The target is alpha-galactosidase from Strongyloidea.

Target sequence: MSNDLRVIAPEFRRILLNRDVIAIDQDPLGRMGRLMAYMSGISIYVKSITPVYAYDTSFAIAMLNRRNRTNAVQLRLRNLGLTNGRGYLLKNLWSNTPVITVYPSHTLRLRVPATGASMYRAELIKPA

Starting nanobody (VHH), numbered sequentially along the chain: DVQLVESGGGLVQAGGSLRLSCAASGFTVSTSDVYWGRQAPGKGREWVSDIDPDTGRKYYASSVKGRFTISRDNAKNTLYLQMNNLKPEDTALYYCVKDSDDDYLNKLVWGQGTQVTVSS

A model of the two together, with the target as the first chain:
């Protein structure tokens, strides 16, 4: 199934006004986001974005909760396609938490607010 | 407390094989996010392989797929890495890493590592 993040739902329109989210939507790689998982009422989308090194891309990850209760998710990054062993710089786009270095076996554990969203940028680490 | 003790490293000629072990204590390998990583001289750390604790599926970095095989012995709480057809670019400190089981995203426990040196 192929879903563009821009057409997912009007109720997530505030996500589209966030400058980091706009930059992801307008990423010059031009690839559409894909629904990769659904768990606990939360849809998980992954989009290939820049930078790209050789044939490996960076990624954006969006979690959209359509239920009116906060639910938890656990997401193993390699199951979402983040498989480059060099690792990724993971930035939470909704909060002021520090950027962290993560690897494909990392499990992202978070709670997604009722009718809310969480979004991350996973920038592939530049080769030496 | 969590401990990871790697062994099995050594000097080997290209084309050779080694089997690495990671003996774990303080947690259960079969239900935890534990993986093999490596760090070559002057380079960053690299994830190499893991076994998904939920499905049992095995995953590998593209640079080692087809040459390395991960396995575990649950009775011994030990993770293994069988390395075949070794190349000089496989020269590195090999270590296992336990990722966090809780809400903390950046809480890794590292073993001391075991050195693998592959001569041409």
């Amino acid at each position: 199934m192929s879903n563009d993040l821009r057409v997912i739902a009007p109720e997530f329109r505030r996500i589209l006004l966030n400058r980091d989210v706009i930059a992801i939507d307008q990423d010059p790689l031009g690839r559409m986001g894909r629904l990769m998982a659904y768990m606990s009422g939360i849809s998980i989308y992954v989009k290939s974005i820049t930078p790209v090194y050789a044939y490996d891309t960076s990624f954006a990850i969006a979690m959209l909760n359509r239920r009116n209760r906060t639910n938890a998710v656990q997401l193993r990054l390699r199951n979402l396609g983040l498989t480059n062993g060099r690792g990724y710089l993971l930035k939470n786009l909704w909060s002021n938490t520090p950027v962290i270095t993560v690897y494909p076996s990392h499990t992202l554990r978070l709670r997604v607010p009722a009718t809310g969203a969480s979004m991350y940028r996973a920038e592939l680490i530049k080769p030496a | 407390d969590v401990q990871l003790v790697e062994s099995g490293g050594g000097l080997v000629q290209a084309g050779g094989s080694l089997r690495l072990s990671c003996a774990a204590s303080g947690f259960t390998v079969s239900t935890s996010d534990v993986y093999w990583g490596r760090q070559a001289p002057g380079k960053g750390r690299e994830w190499v392989s893991d076994i998904d604790p939920d499905t049992g599926r095995k995953y590998y970095a593209s640079s080692v797929k087809g040459r390395f095989t991960i396995s575990r012995d649950n009775a011994k709480n030990t993770l293994y890495l069988q390395m075949n057809n070794l190349k000089p670019e496989d020269t590195a400190l090999y270590y296992c890493v336990k990722d966090s089981d809780d809400d903390y995203l950046n809480k890794l426990v590292w073993g001391q590592g075991t050195q693998v040196t592959v001569s041409s």

All structures and outcomes described here are predictions of a model, not experimental findings.

The first design, D50G, is predicted to bind far worse than the starting nanobody. Asp50, in the binder's CDR2, forms a salt bridge with target Arg78 and rests against target Ser105. Glycine has no side chain to do either, which probably explains why the model cannot place the variant with confidence. The starting sequence remains the current lead.

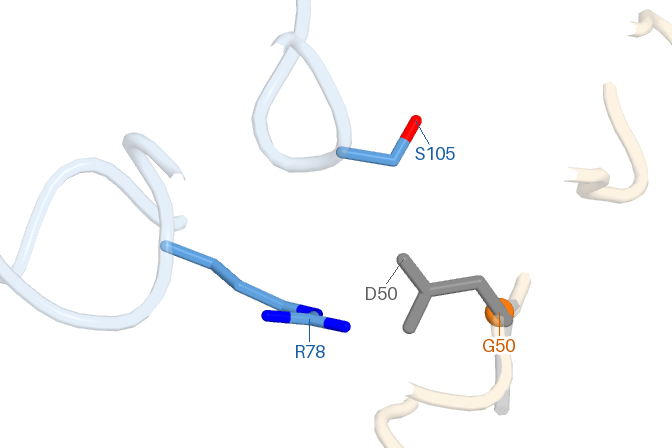
D50G overlaid on the earlier pose, with the old side chain in gray, the new residue in orange and target Arg78 and Ser105 in blue. These views use one predicted model apiece and draw its polar contacts as dashes; only those that persist from model to model count as bonds in the text.

With D99Q, in CDR3, the nanobody is more likely to bind, by the model. Asp99 hydrogen-bonds to target His106, whereas Gln99 lies against target His106 and Thr107 and hydrogen-bonds to the latter's backbone. The longer, neutral side chain seems to reach this stretch better, and its amide can donate hydrogen bonds as well as accept them. Although binder Asp52 loses its packing against target Arg76 and Arg78, this design becomes the current lead.

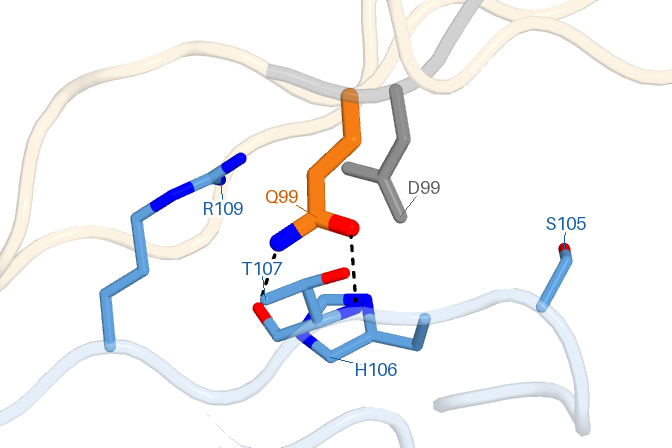
D99Q beside target Ser105, His106, Thr107 and Arg109.

Q99N/N106Q alters two CDR3 residues and is predicted to bind much worse than the current lead. It shortens Gln99, which reaches the backbone of target Thr107, and lengthens Asn106, which touches target Ile100 and hydrogen-bonds to target His106. Both remain amides, so reach may be at issue, but no reliable complex emerges and this design alone cannot separate the changes. The pair is dropped.

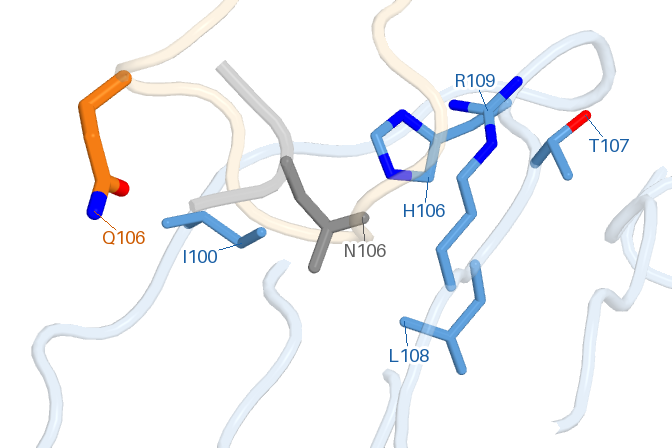
N106Q overlaid on the earlier pose, near target Ile100, His106 and Leu108.

D33N/N106Q is predicted to bind better. In CDR1, Asp33 gives up salt bridges to target Arg76 and Arg109 and a hydrogen bond to target Thr107, while its replacement bonds to the backbone of target Ser105. Binder Gln106 keeps the contact with target Ile100 and exchanges target His106 for Leu108. That histidine gains a hydrogen bond from binder Tyr35 and contact with the binder's own Leu108. The new arrangement apparently outweighs the lost salt bridges, though neither change can be credited alone. Both join D99Q in the current lead.

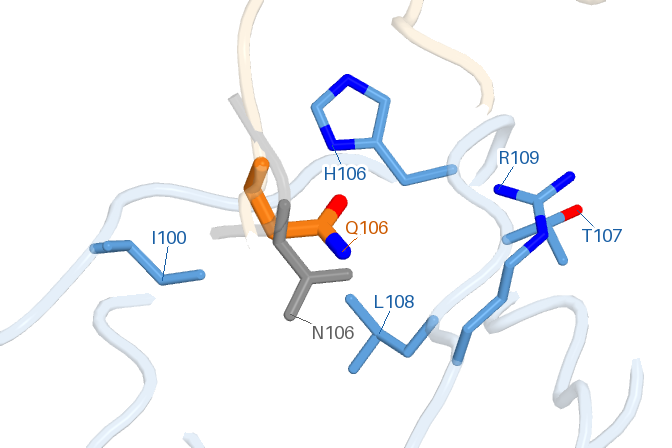
N106Q with target Ile100, His106 and Leu108.

The model rates D50L/Y104D far less likely to bind and finds no convincing placement for it. Leucine cannot reproduce the salt bridge from binder Asp50 to target Arg78, and aspartate in CDR3 replaces Tyr104, which leans on and hydrogen-bonds to target Arg111. Given the D50G result, losing Asp50 could be enough, although Y104D may contribute. Neither change is kept.

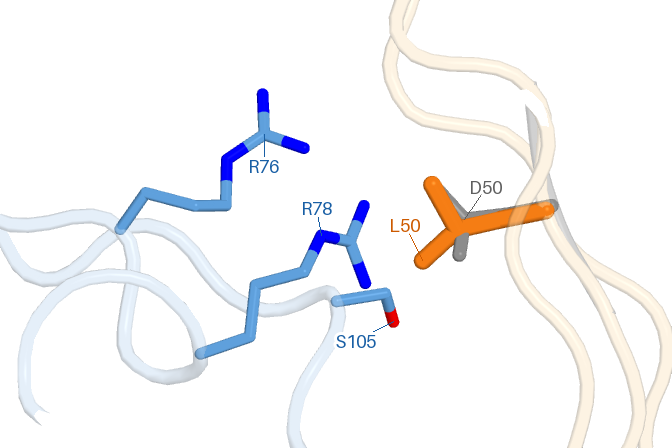
D50L overlaid on the earlier pose, near target Arg76, Arg78 and Ser105.

Q99N on its own is predicted to bind far worse and is set aside. The variant has no dependable pose, but the only chemical difference is one methylene group. The shorter amide probably cannot lie along target His106 and still reach the backbone of target Thr107, as Gln99 does. This change could also account for the earlier Q99N/N106Q result.

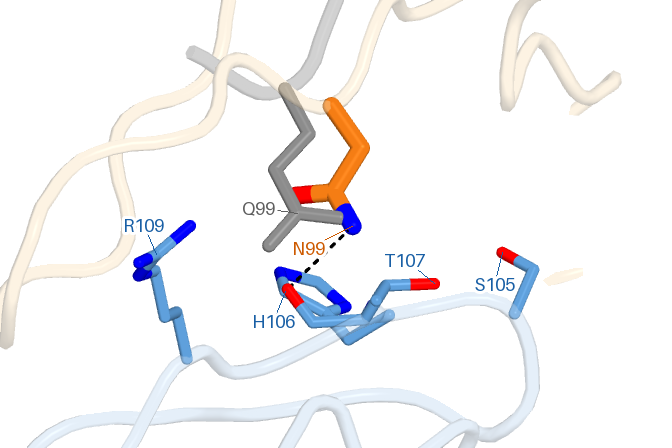
Q99N beside target His106 and Thr107.

D50G/D103E leaves the nanobody much less likely to bind, by the model, and is discarded. Asp103 in CDR3 only grazes target Arg109, and glutamate preserves its charge, whereas glycine again removes the salt bridge to target Arg78. The complex is too uncertain to inspect, but D50G is the likelier cause, having had a similar effect alone.

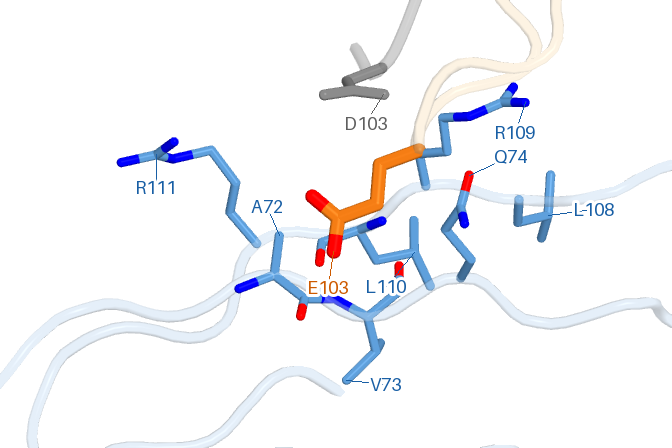
D103E overlaid on the earlier pose, near target Gln74, Arg109 and Arg111.

For D101R, in CDR3, the prediction is worse binding. Asp101 makes only marginal contact with target Arg109, and the arginine replacing it finds no consistent partner. A positive charge may be unwelcome near this arginine-rich surface, though the contacts themselves explain little. The current lead keeps Asp101.

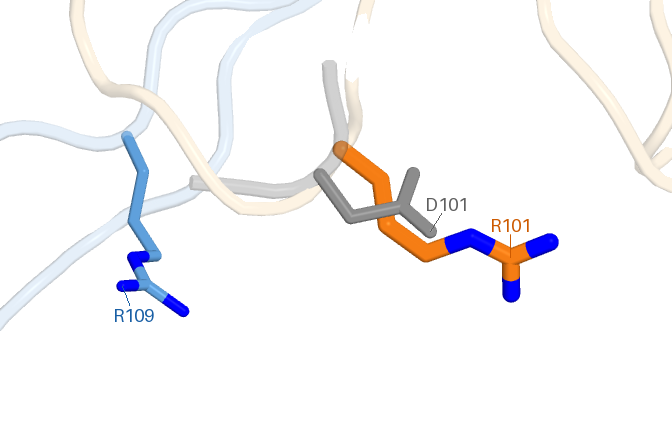
D101R and target Arg109.

N33L, in CDR1, is predicted to bind far worse. Leucine sits against target Ser105 and His106, but it cannot make the hydrogen bond that Asn33 forms with the Ser105 backbone. Nonpolar contact appears to be a poor substitute here, perhaps because it covers polar groups without giving them a partner. Asn33 stays.

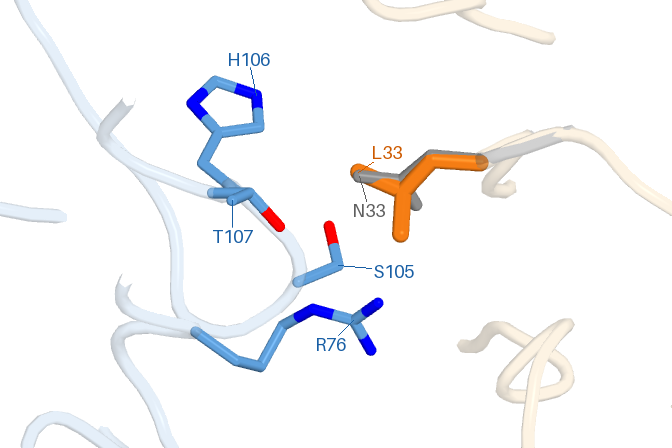
N33L among target Arg76, Ser105, His106 and Thr107.

By the model, Q99A/D101Y is far less likely to bind than the current lead. Alanine removes the reach and the amide with which Gln99 engages target His106 and Thr107, while tyrosine adds bulk where Asp101 merely brushes target Arg109. The loss of glutamine is a plausible cause in light of Q99N, but without a trustworthy structure the tyrosine's part is unknown. Neither change goes forward.

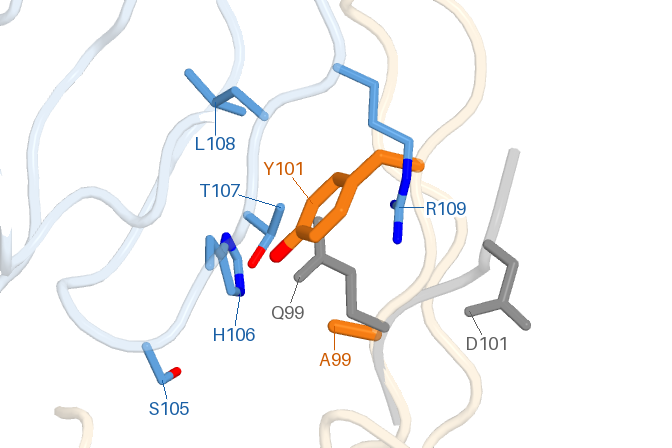
Q99A/D101Y overlaid on the earlier pose, along target Ser105 to Arg109.

Predicted binding is much worse for Y59Q/D103E, and the model settles on no clear pose. Tyr59 in CDR2 lies against target Arg78, and glutamine lacks the broad aromatic face that suits an arginine. That loss seems more consequential than lengthening Asp103, which hardly reaches target Arg109, but neither change has been tested alone. The current lead stands.

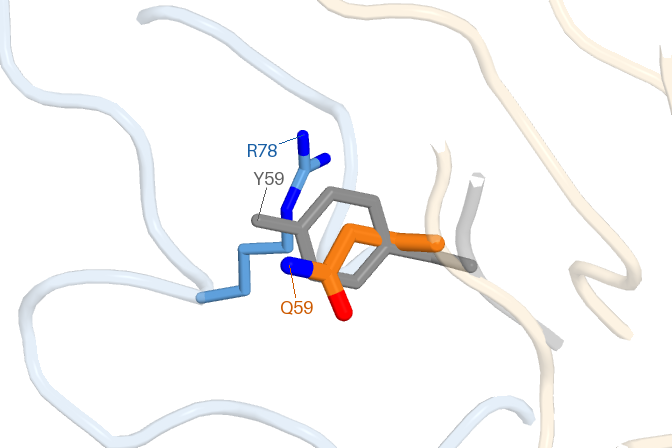
Y59Q next to target Arg78.

With N33Y, the nanobody is predicted to bind far worse. A large ring replaces the small amide that bonds to the backbone of target Ser105, and the variant cannot be positioned reliably. Together with N33L, this suggests that the site favors a compact polar side chain, and Asn33 is retained.

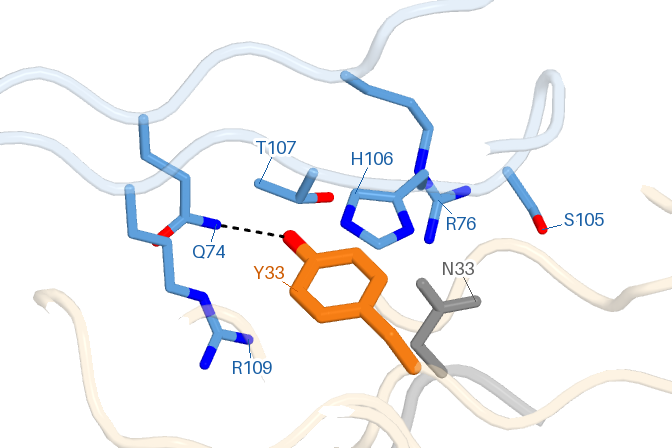
N33Y with target Arg76, Ser105, His106 and Thr107.

D52E/Y104V is about as likely to bind as the current lead, by the model. In CDR2, Asp52 forms a salt bridge with target Arg76, and the longer Glu52 reaches target Arg78 as well. Meanwhile Val104 holds no stable contact, where Tyr104 engages target Arg111. A gain may offset a loss, or both changes may matter little. The design is not adopted.

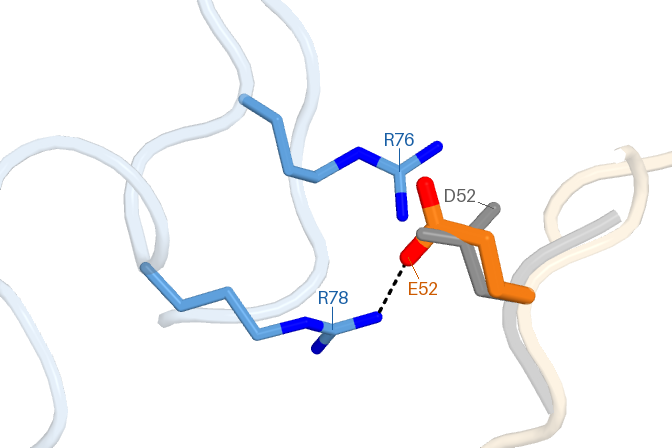
D52E with target Arg76 and Arg78.

The CDR1 change Y35R is predicted to bind much worse and is not retained. Tyr35 fits against target Ser105 and His106 and hydrogen-bonds to the histidine. Arginine removes the ring and brings positive charge toward a surface already rich in it. Either could be responsible, and the model offers no firm structure to distinguish them.

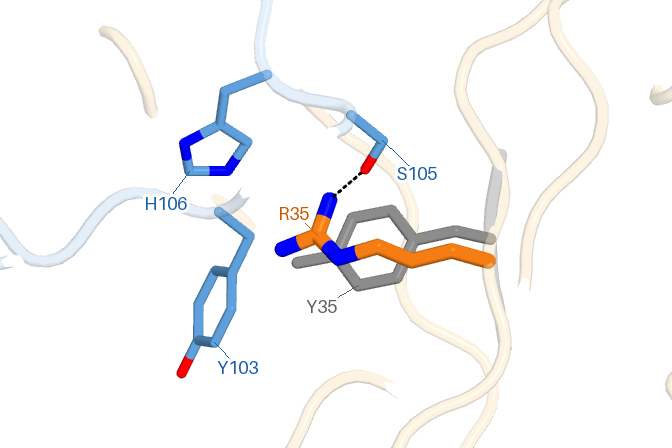
Y35R near target Tyr103, Ser105 and His106.

The model makes Y35Q/Q99S far less likely to bind, leaving the current lead unchanged. The design removes both the ring that covers target Ser105 and His106 and the long amide that reaches target Thr107. Both replacements are polar, so polarity without the matching shape seems insufficient, although the pose is unresolved and the two effects cannot be separated.

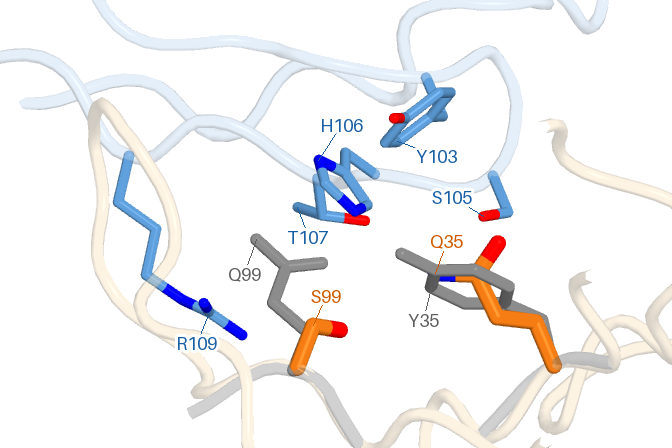
Y35Q/Q99S overlaid on the earlier pose, near target Ser105, His106 and Thr107.

S100I/D102E, in CDR3, is predicted to bind better. Ser100 and Asp102 each only skim target Arg109. The new binder Ile100 has no persistent contact, but Glu102 hydrogen-bonds to target Gln74, rests on target Thr107 and forms a backbone-to-backbone hydrogen bond with target Arg109. Elsewhere, binder Asn33 moves its hydrogen bond from target Ser105 to Arg76, binder Asp52 regains packing against that arginine, and binder Tyr104 no longer leans on target Arg111. Glutamate's extra reach may seat the loop along the target strand, but isoleucine could also shape the loop, so the gain belongs to the pair. Both changes are kept.

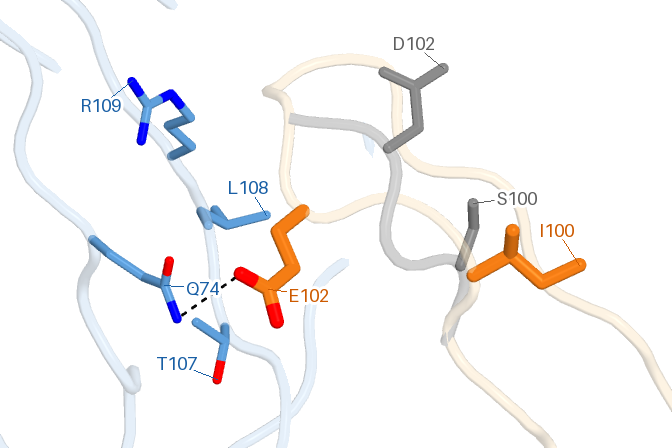
S100I/D102E with the earlier binder overlaid on the new pose, beside target Gln74, Thr107, Leu108 and Arg109.

The best design overall is D33N/D99Q/S100I/D102E/N106Q. It is predicted to bind far better than the starting nanobody, and its interface is modelled with moderate confidence.

Final sequence: DVQLVESGGGLVQAGGSLRLSCAASGFTVSTSNVYWGRQAPGKGREWVSDIDPDTGRKYYASSVKGRFTISRDNAKNTLYLQMNNLKPEDTALYYCVKQIDEDYLQKLVWGQGTQVTVSS

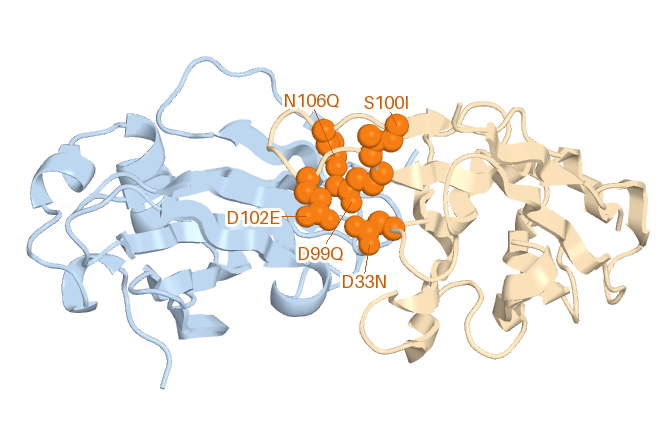
The whole final complex, with the target in pale blue, the binder in pale orange and the side chains that differ from the start as orange spheres.

Against this target, the predictions favor an acidic CDR2 facing target Arg76 and Arg78. Binder Asp50, Asp52 and Asp54 supply the salt bridges, with the clearest evidence for Asp50, and binder Tyr59 adds an aromatic surface against Arg78. Framework Trp47, never varied, contacts target Gly85 and the loop from Tyr103 to Ser105. Around target Ser105 to Thr107, the favored binder residues are tyrosine at 35 and glutamine at 99, with a small polar residue nearby at 33.

In the rest of CDR3, the predictions favor Glu102 along the target strand at Thr107 to Arg109 and Gln106 against target His106 and Leu108, although each improves the design only as part of a tested pair. Binder Tyr104 ends up among target Leu90, Ile100, Leu110 and Tyr120, but its importance is uncertain, since an earlier design loses it with little net effect. The predictions argue against removing the acid at binder position 50, shortening Gln99, placing a bulky or nonpolar side chain at 33, or introducing arginine at 35 or 101.